The target is IsdG, a heme-degrading monooxygenase from Bacillales. The site combines a largely hydrophobic stretch of its strands with the neighbouring helices and loops, which add polar and charged side chains. The binder is a 72-residue minibinder with three helices.

Target sequence: MIVVQNKFQTKKGFGEKMGAAFTKNDLETFKGFIRVEVLLTQGVEETDELSVNMYWEDKESFETWRNSDSFKKSHARPAEGSSEAKTESPIISNKISIFDVVAVKEGAVTK

Starting binder: QIPFDAANIERLQRALDSPGFDAFAHRLFAAWARRGEAGEAGESDADMRLIARVLALYQQYSFYQEDERRRQ

Every structure here, and every gain, loss or tie, is a computed estimate rather than a measurement. Swaps are always in the binder, and each trial is built on and compared with the current lead, initially the starting design.

Trial 1 is L16R + A56D + D67E. Leu16 in helix 1 rests on target Phe71, while in helix 3 Ala56 grazes target Trp65 and Asp67 forms a salt bridge with target Arg66. By the model, the variant is far more likely to bind, and it becomes the current lead. Arg16 hydrogen-bonds to the backbone of target Arg66 and Ser68, and Asp56 to target Asn25. These bonds may outweigh the like charges near all three new side chains, though no swap can be credited alone.

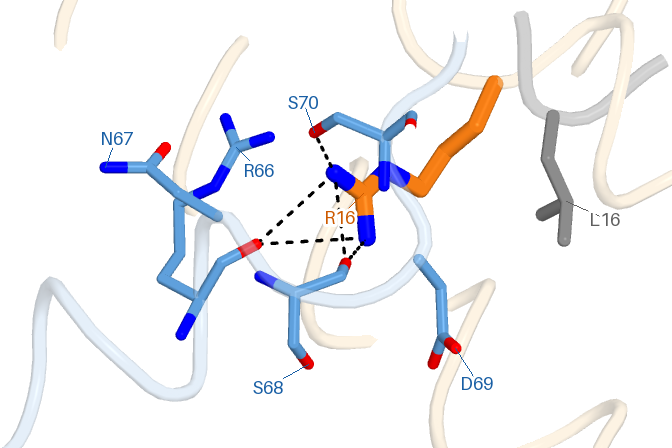
L16R beside target Arg66, Ser68 and Ser70, with the old side chain gray, the new one orange and target residues blue. These views use one predicted model apiece and draw its polar contacts as dashes; some don't hold up in repeat predictions, and the text doesn't count them.

Trial 2 makes R14L + R16E + Y58S. Arg14 only brushes the target, Arg16 holds those backbone bonds, and Tyr58 in helix 3 lies against target Phe8. Predicted binding becomes far less likely. None of the new residues keeps a steady contact, and the binder shifts, plausibly because hydrogen bonds and aromatic packing disappear together.

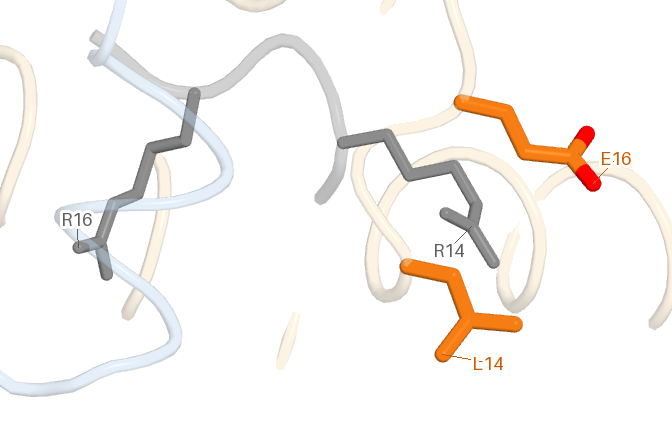
R16E and R14L, with no target residue close enough to be drawn.

Trial 3 tries L55A + D56N in helix 3, where Leu55 sits against target Met18 and Phe22 and Asp56 bonds to target Asn25. The model rates this less likely to bind. Ala55 reaches only Phe22, and Asn56 loses the hydrogen bond. Either the reduced hydrophobic cover or the missing bond could be responsible.

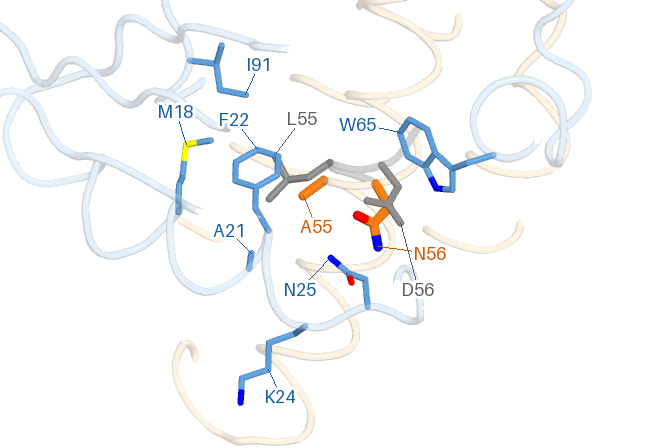
L55A and D56N with target Met18, Phe22, Asn25 and Trp65.

Trial 4 is I51L + Q65M, also in helix 3. Ile51 just reaches target Ala21, and Gln65 has no stable partner. This pair is more likely to bind, by the model, and both swaps join the current lead. Leu51 settles against target Met18 and Ala21, while Met65 stays out of contact. Moving the side chain's branch outward may suit this nonpolar patch, although I51L is not tested alone.

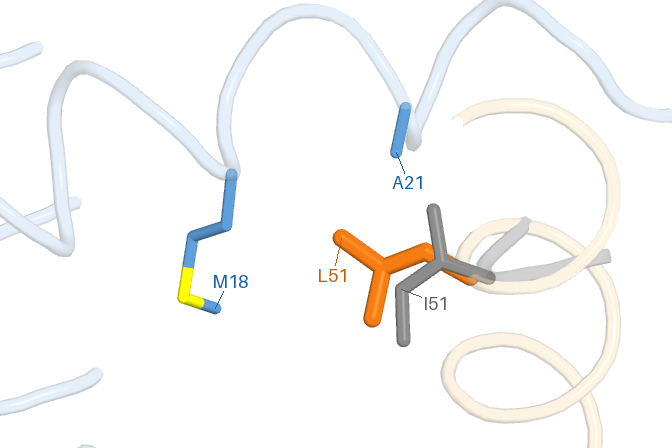
I51L next to target Met18 and Ala21.

Trial 5 combines F21L + L51Y + L55K. The binder's Phe21 skims target Pro78, Leu51 covers target Met18 and Ala21, and Leu55 meets target Phe22. The computed chance of binding falls steeply. The model cannot place the binder reliably, so there are no new contacts to read. Burying a lysine or crowding in a tyrosine could each spoil this patch.

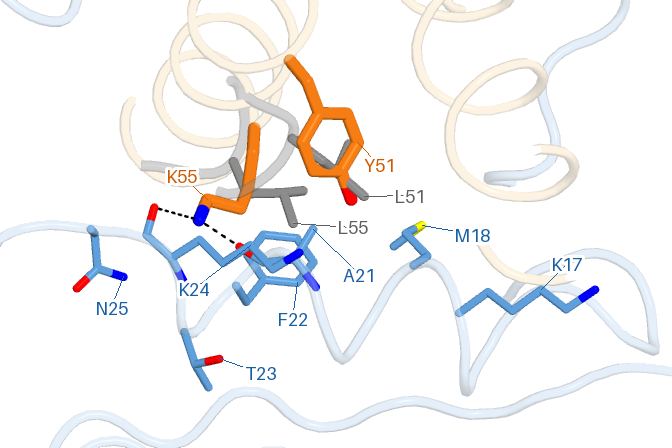
L55K and L51Y near target Met18, Ala21 and Phe22.

Trial 6 makes R27L + L51E + L57A. Arg27 in helix 2 touches target Ala85, Leu51 lies on target Met18 and Ala21, and Leu57 has no lasting contact. The result is far less likely to bind, according to the model. Leu27 still touches Ala85 and Ala57 remains free, but Glu51 hardly reaches Ala21. A carboxylate facing nonpolar surface seems the likeliest problem.

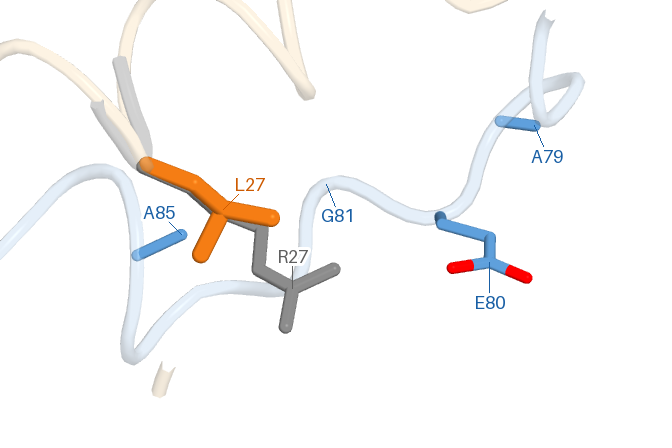
R27L with target Ala79, Gly81 and Ala85.

Trial 7 is R14N + H26E + E43D. Arg14 and Glu43 make only glancing contacts, whereas His26 in helix 2 fits against the target's loop residues Lys86, Ser89 and Ile91, hydrogen-bonding to Ser89. Binding is predicted to be less likely. Asn14 and Asp43 have no steady partners, and Glu26 keeps only Lys86, forming a salt bridge as binder Asp22 loses its own to that lysine. The exchange probably does not repay the lost loop contacts.

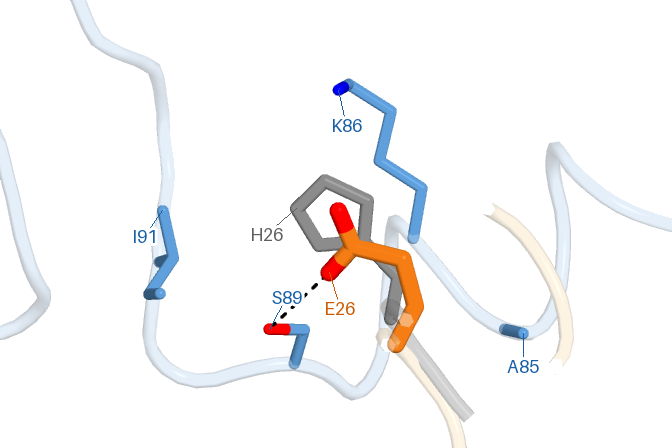
H26E beside target Lys86, Ser89 and Ile91.

Trial 8 tries H26Q + Y58L + S62L. His26 holds that same loop, while Tyr58 and Ser62 both hydrogen-bond to target Asn94 and touch target Phe8 and Ile96, respectively. The model finds the variant less likely to bind. Gln26 preserves the bond to target Ser89, and Leu62 meets Phe8 and Asn94, but Leu58 makes little contact. Leucine side chains cannot replace the bonds to Asn94, which may account for part of the loss.

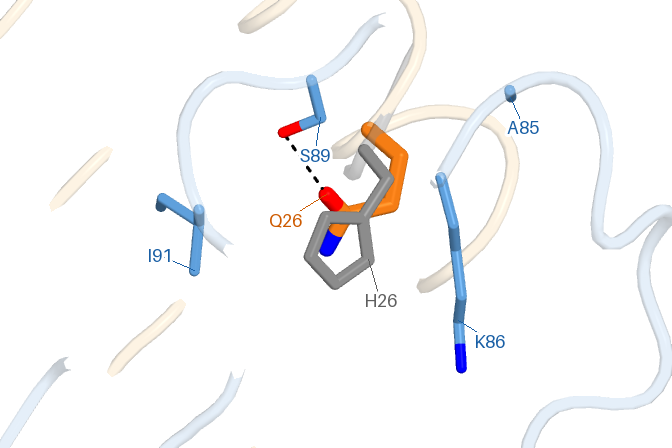
H26Q with target Ala85, Lys86, Ser89 and Ile91.

Trial 9 pairs S18M + L55K. Ser18, in the loop after helix 1, lightly touches target His75, Ala76 and Pro78, and Leu55 rests on target Phe22. Modelled binding is far less likely, with no dependable placement of the binder. L55K is shared with trial 5, which strengthens the suspicion that charge is unwelcome here.

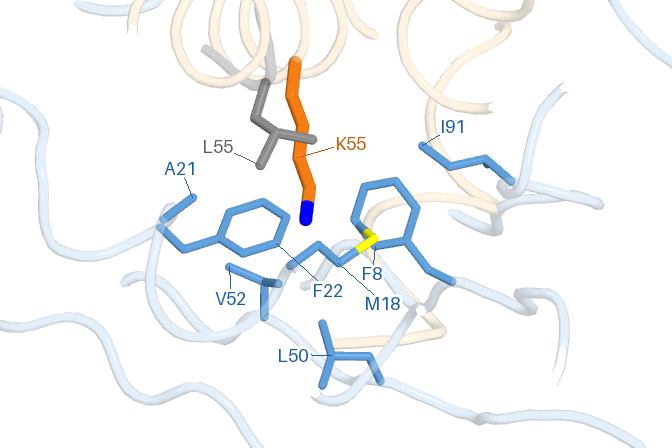
L55K overlaid on the current lead's pose, near target Phe8, Met18 and Phe22.

Trial 10 is A23S + E43Q + L55F. Ala23 contacts target Gly81, Glu43 grazes target Lys17, and Leu55 lies on target Phe22. By the model, binding is about as likely as before, so the current lead stays. Ser23 makes little contact, Gln43 bonds to the backbone of Lys17, and Phe55 spreads across target Met18, Ala21, Phe22 and Ile91. The patch seems to accept a larger hydrophobe, without a net gain in this combination.

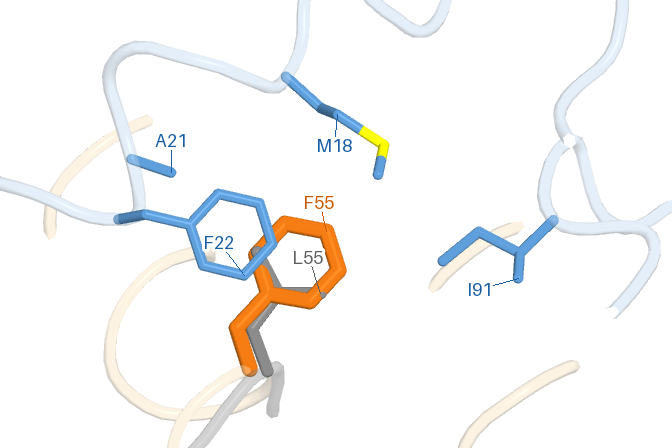
L55F among target Met18, Ala21, Phe22 and Ile91.

Trial 11 makes L55D + E66I + R70I along helix 3. Leu55 meets target Phe22, Glu66 leans on target Ile96, and Arg70 skims target Ile96 and Ile98. This variant is far less likely to bind in the model, which finds no convincing pose. The isoleucines may contribute, but the result fits the idea that stripping water from either charge at position 55 is costly.

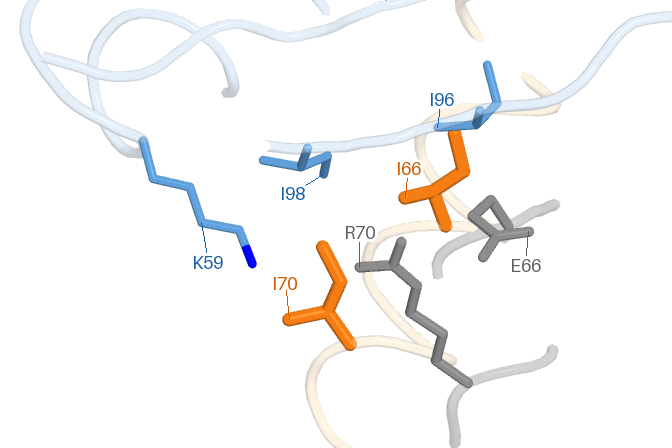
E66I and R70I overlaid on the current lead's pose, near target Lys59, Ile96 and Ile98.

Trial 12 tries M48Y + L57S. Met48, early in helix 3, lies across target Ala20, Ala21 and Lys24, and Leu57 has no steady partner. The predicted likelihood of binding is essentially unchanged, and neither swap is kept. Tyr48 touches target Lys17 and Ala21 and bonds to the Lys17 backbone, while Ser57 stays unengaged. This looks like an even trade of contacts.

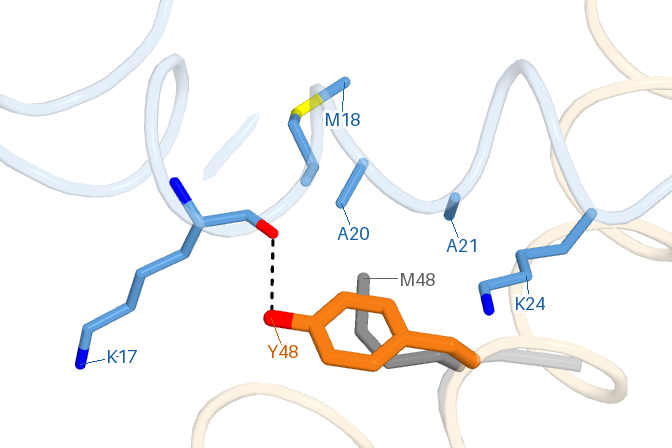
M48Y beside target Lys17, Ala20, Ala21 and Lys24.

Trial 13 is F24L + M48E + Q60R. Phe24 touches target Ala79, Met48 covers target Ala20, Ala21 and Lys24, and Gln60 bonds to the target's Ser68 and Trp65 backbone. The model calls it about equally likely to bind, leaving the current lead in place. Leu24 loses contact, Glu48 keeps the same neighbours, and Arg60 retains both bonds while reaching target Asp69 and Phe71. Preserving these interactions probably explains the tie.

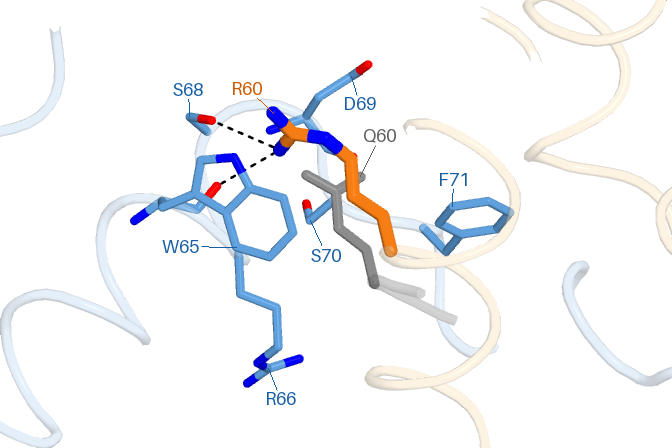
Q60R with target Trp65, Ser68, Asp69 and Phe71.

Trial 14 pairs A30K + F63R. Ala30 in helix 2 touches target Glu88, and Phe63 in helix 3 nestles among target Val4, Met54, Phe62, Trp65, Arg66 and Ile96. Binding becomes far less likely by the model, and no trustworthy pose emerges. Putting a charge into that mostly hydrophobic pocket is a plausible cause, though Lys30 could also interfere.

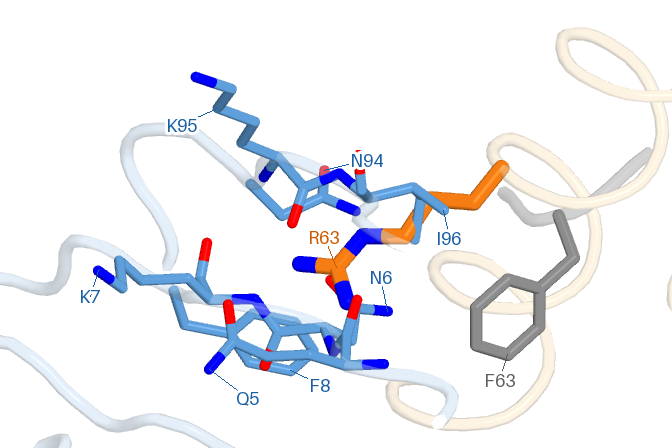
F63R overlaid on the current lead's pose, near target Asn6, Phe8 and Ile96.

Trial 15 combines R16L + G36V + Y64R. Arg16 bonds to the backbone of target Arg66, Gly36 in helix 2 has no stable contact, and Tyr64 in helix 3 just brushes Arg66. The model judges this more likely to bind, and it becomes the current lead. Leu16 rests on target Asp69 and Ser70, Val36 on target Phe14 and Lys17, and Arg64 bonds to the target's Asn67 and Arg66 backbone. Arg64 may take over Arg16's role while valine adds packing, but their shares cannot be separated.

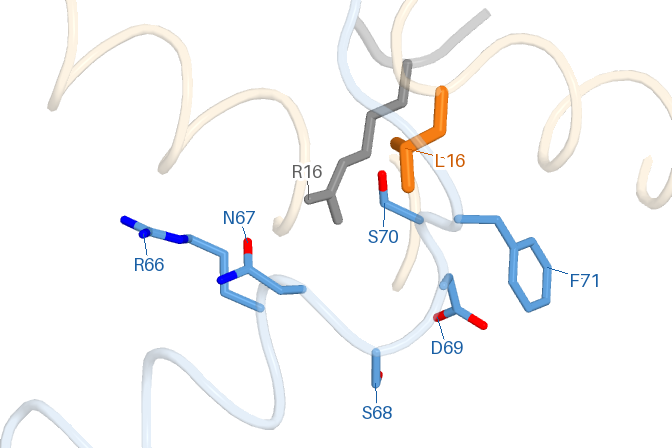
R16L beside target Arg66, Asp69 and Ser70.

Trial 16 is D17S + W32L + A33L. Asp17 hydrogen-bonds to target Ser70. In helix 2, Trp32 spans target Phe14, Lys17, Met18 and Pro90, and Ala33 touches target Phe14 and Pro90. The variant comes out less likely to bind in the prediction. Ser17 loses its partner, Leu32 keeps only Phe14, and Leu33 only Pro90. Two leucines apparently cannot reproduce the fit of a broad indole beside a small alanine.

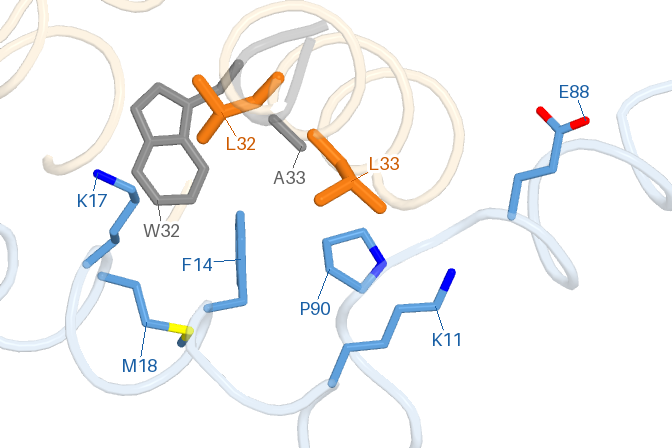
W32L and A33L with target Phe14, Lys17, Met18 and Pro90.

Trial 17 makes A52Y + D56G + Q59D in helix 3. Ala52 sits against target Ala21 and Lys24, Asp56 bonds to target Asn25, and Gln59 touches target Phe22. By the model, this is far less likely to bind. Tyr52 reaches target Ala21, Phe22 and Asn25, and Asp59 bonds to target Asn6, but Gly56 makes no steady contact. The lost Asn25 bond, a helix loosened by glycine and a new charge near hydrophobic surface could all contribute.

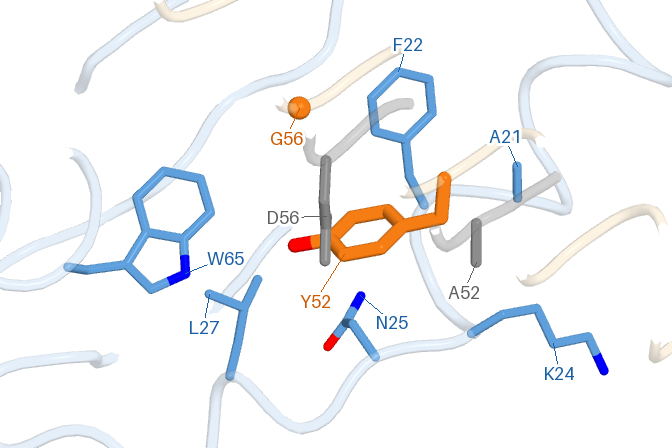
A52Y and D56G near target Ala21, Phe22, Lys24 and Asn25.

The best design overall is the one from trial 15, which the model rates far more likely to bind than the start. It carries G36V + I51L + A56D + Y64R + Q65M + D67E, with position 16 back at leucine.

Final binder: QIPFDAANIERLQRALDSPGFDAFAHRLFAAWARRVEAGEAGESDADMRLLARVLDLYQQYSFRMEEERRRQ

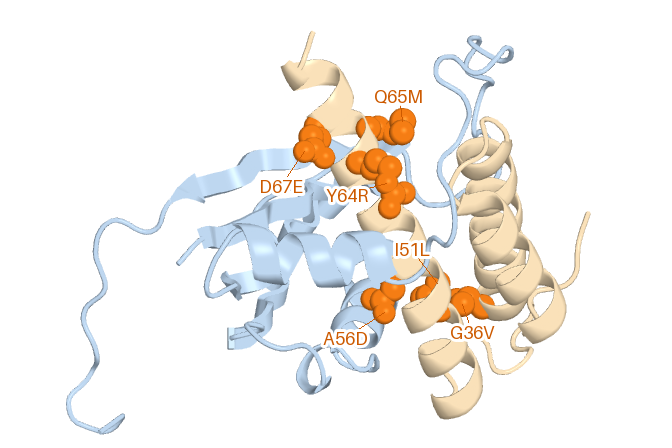
The final complex, with the target pale blue, the binder pale orange and side chains that differ from the start as orange spheres.

For this target, the predictions favor a hydrophobic face built from binder helices 2 and 3. On helix 3, that means Phe63 in the pocket around target Met54 and Trp65, with leucine at 51 and leucine or phenylalanine at 55 over target Met18, Ala21 and Phe22. On helix 2, it means a broad Trp32 with the smaller Ala33 and Val36 around target Phe14.

Around that face, they favor well-placed hydrogen bonds: His26 to target Ser89, Asp56 to target Asn25, Tyr58 and Ser62 to target Asn94, and Gln60 and Arg64 to the target backbone at Trp65 and Arg66. Binder positions 48 and 57 appear tolerant, and 60 also accepts arginine.

Since the swaps all come in groups, these preferences are inferences. The best-supported warning is against charge at binder position 55, followed by charge at 51 or 63. The predictions also disfavor variants that shrink Trp32, Leu55 or Tyr58, or give up the hydrogen bonds of His26 or Asp56, even when new contacts appear elsewhere.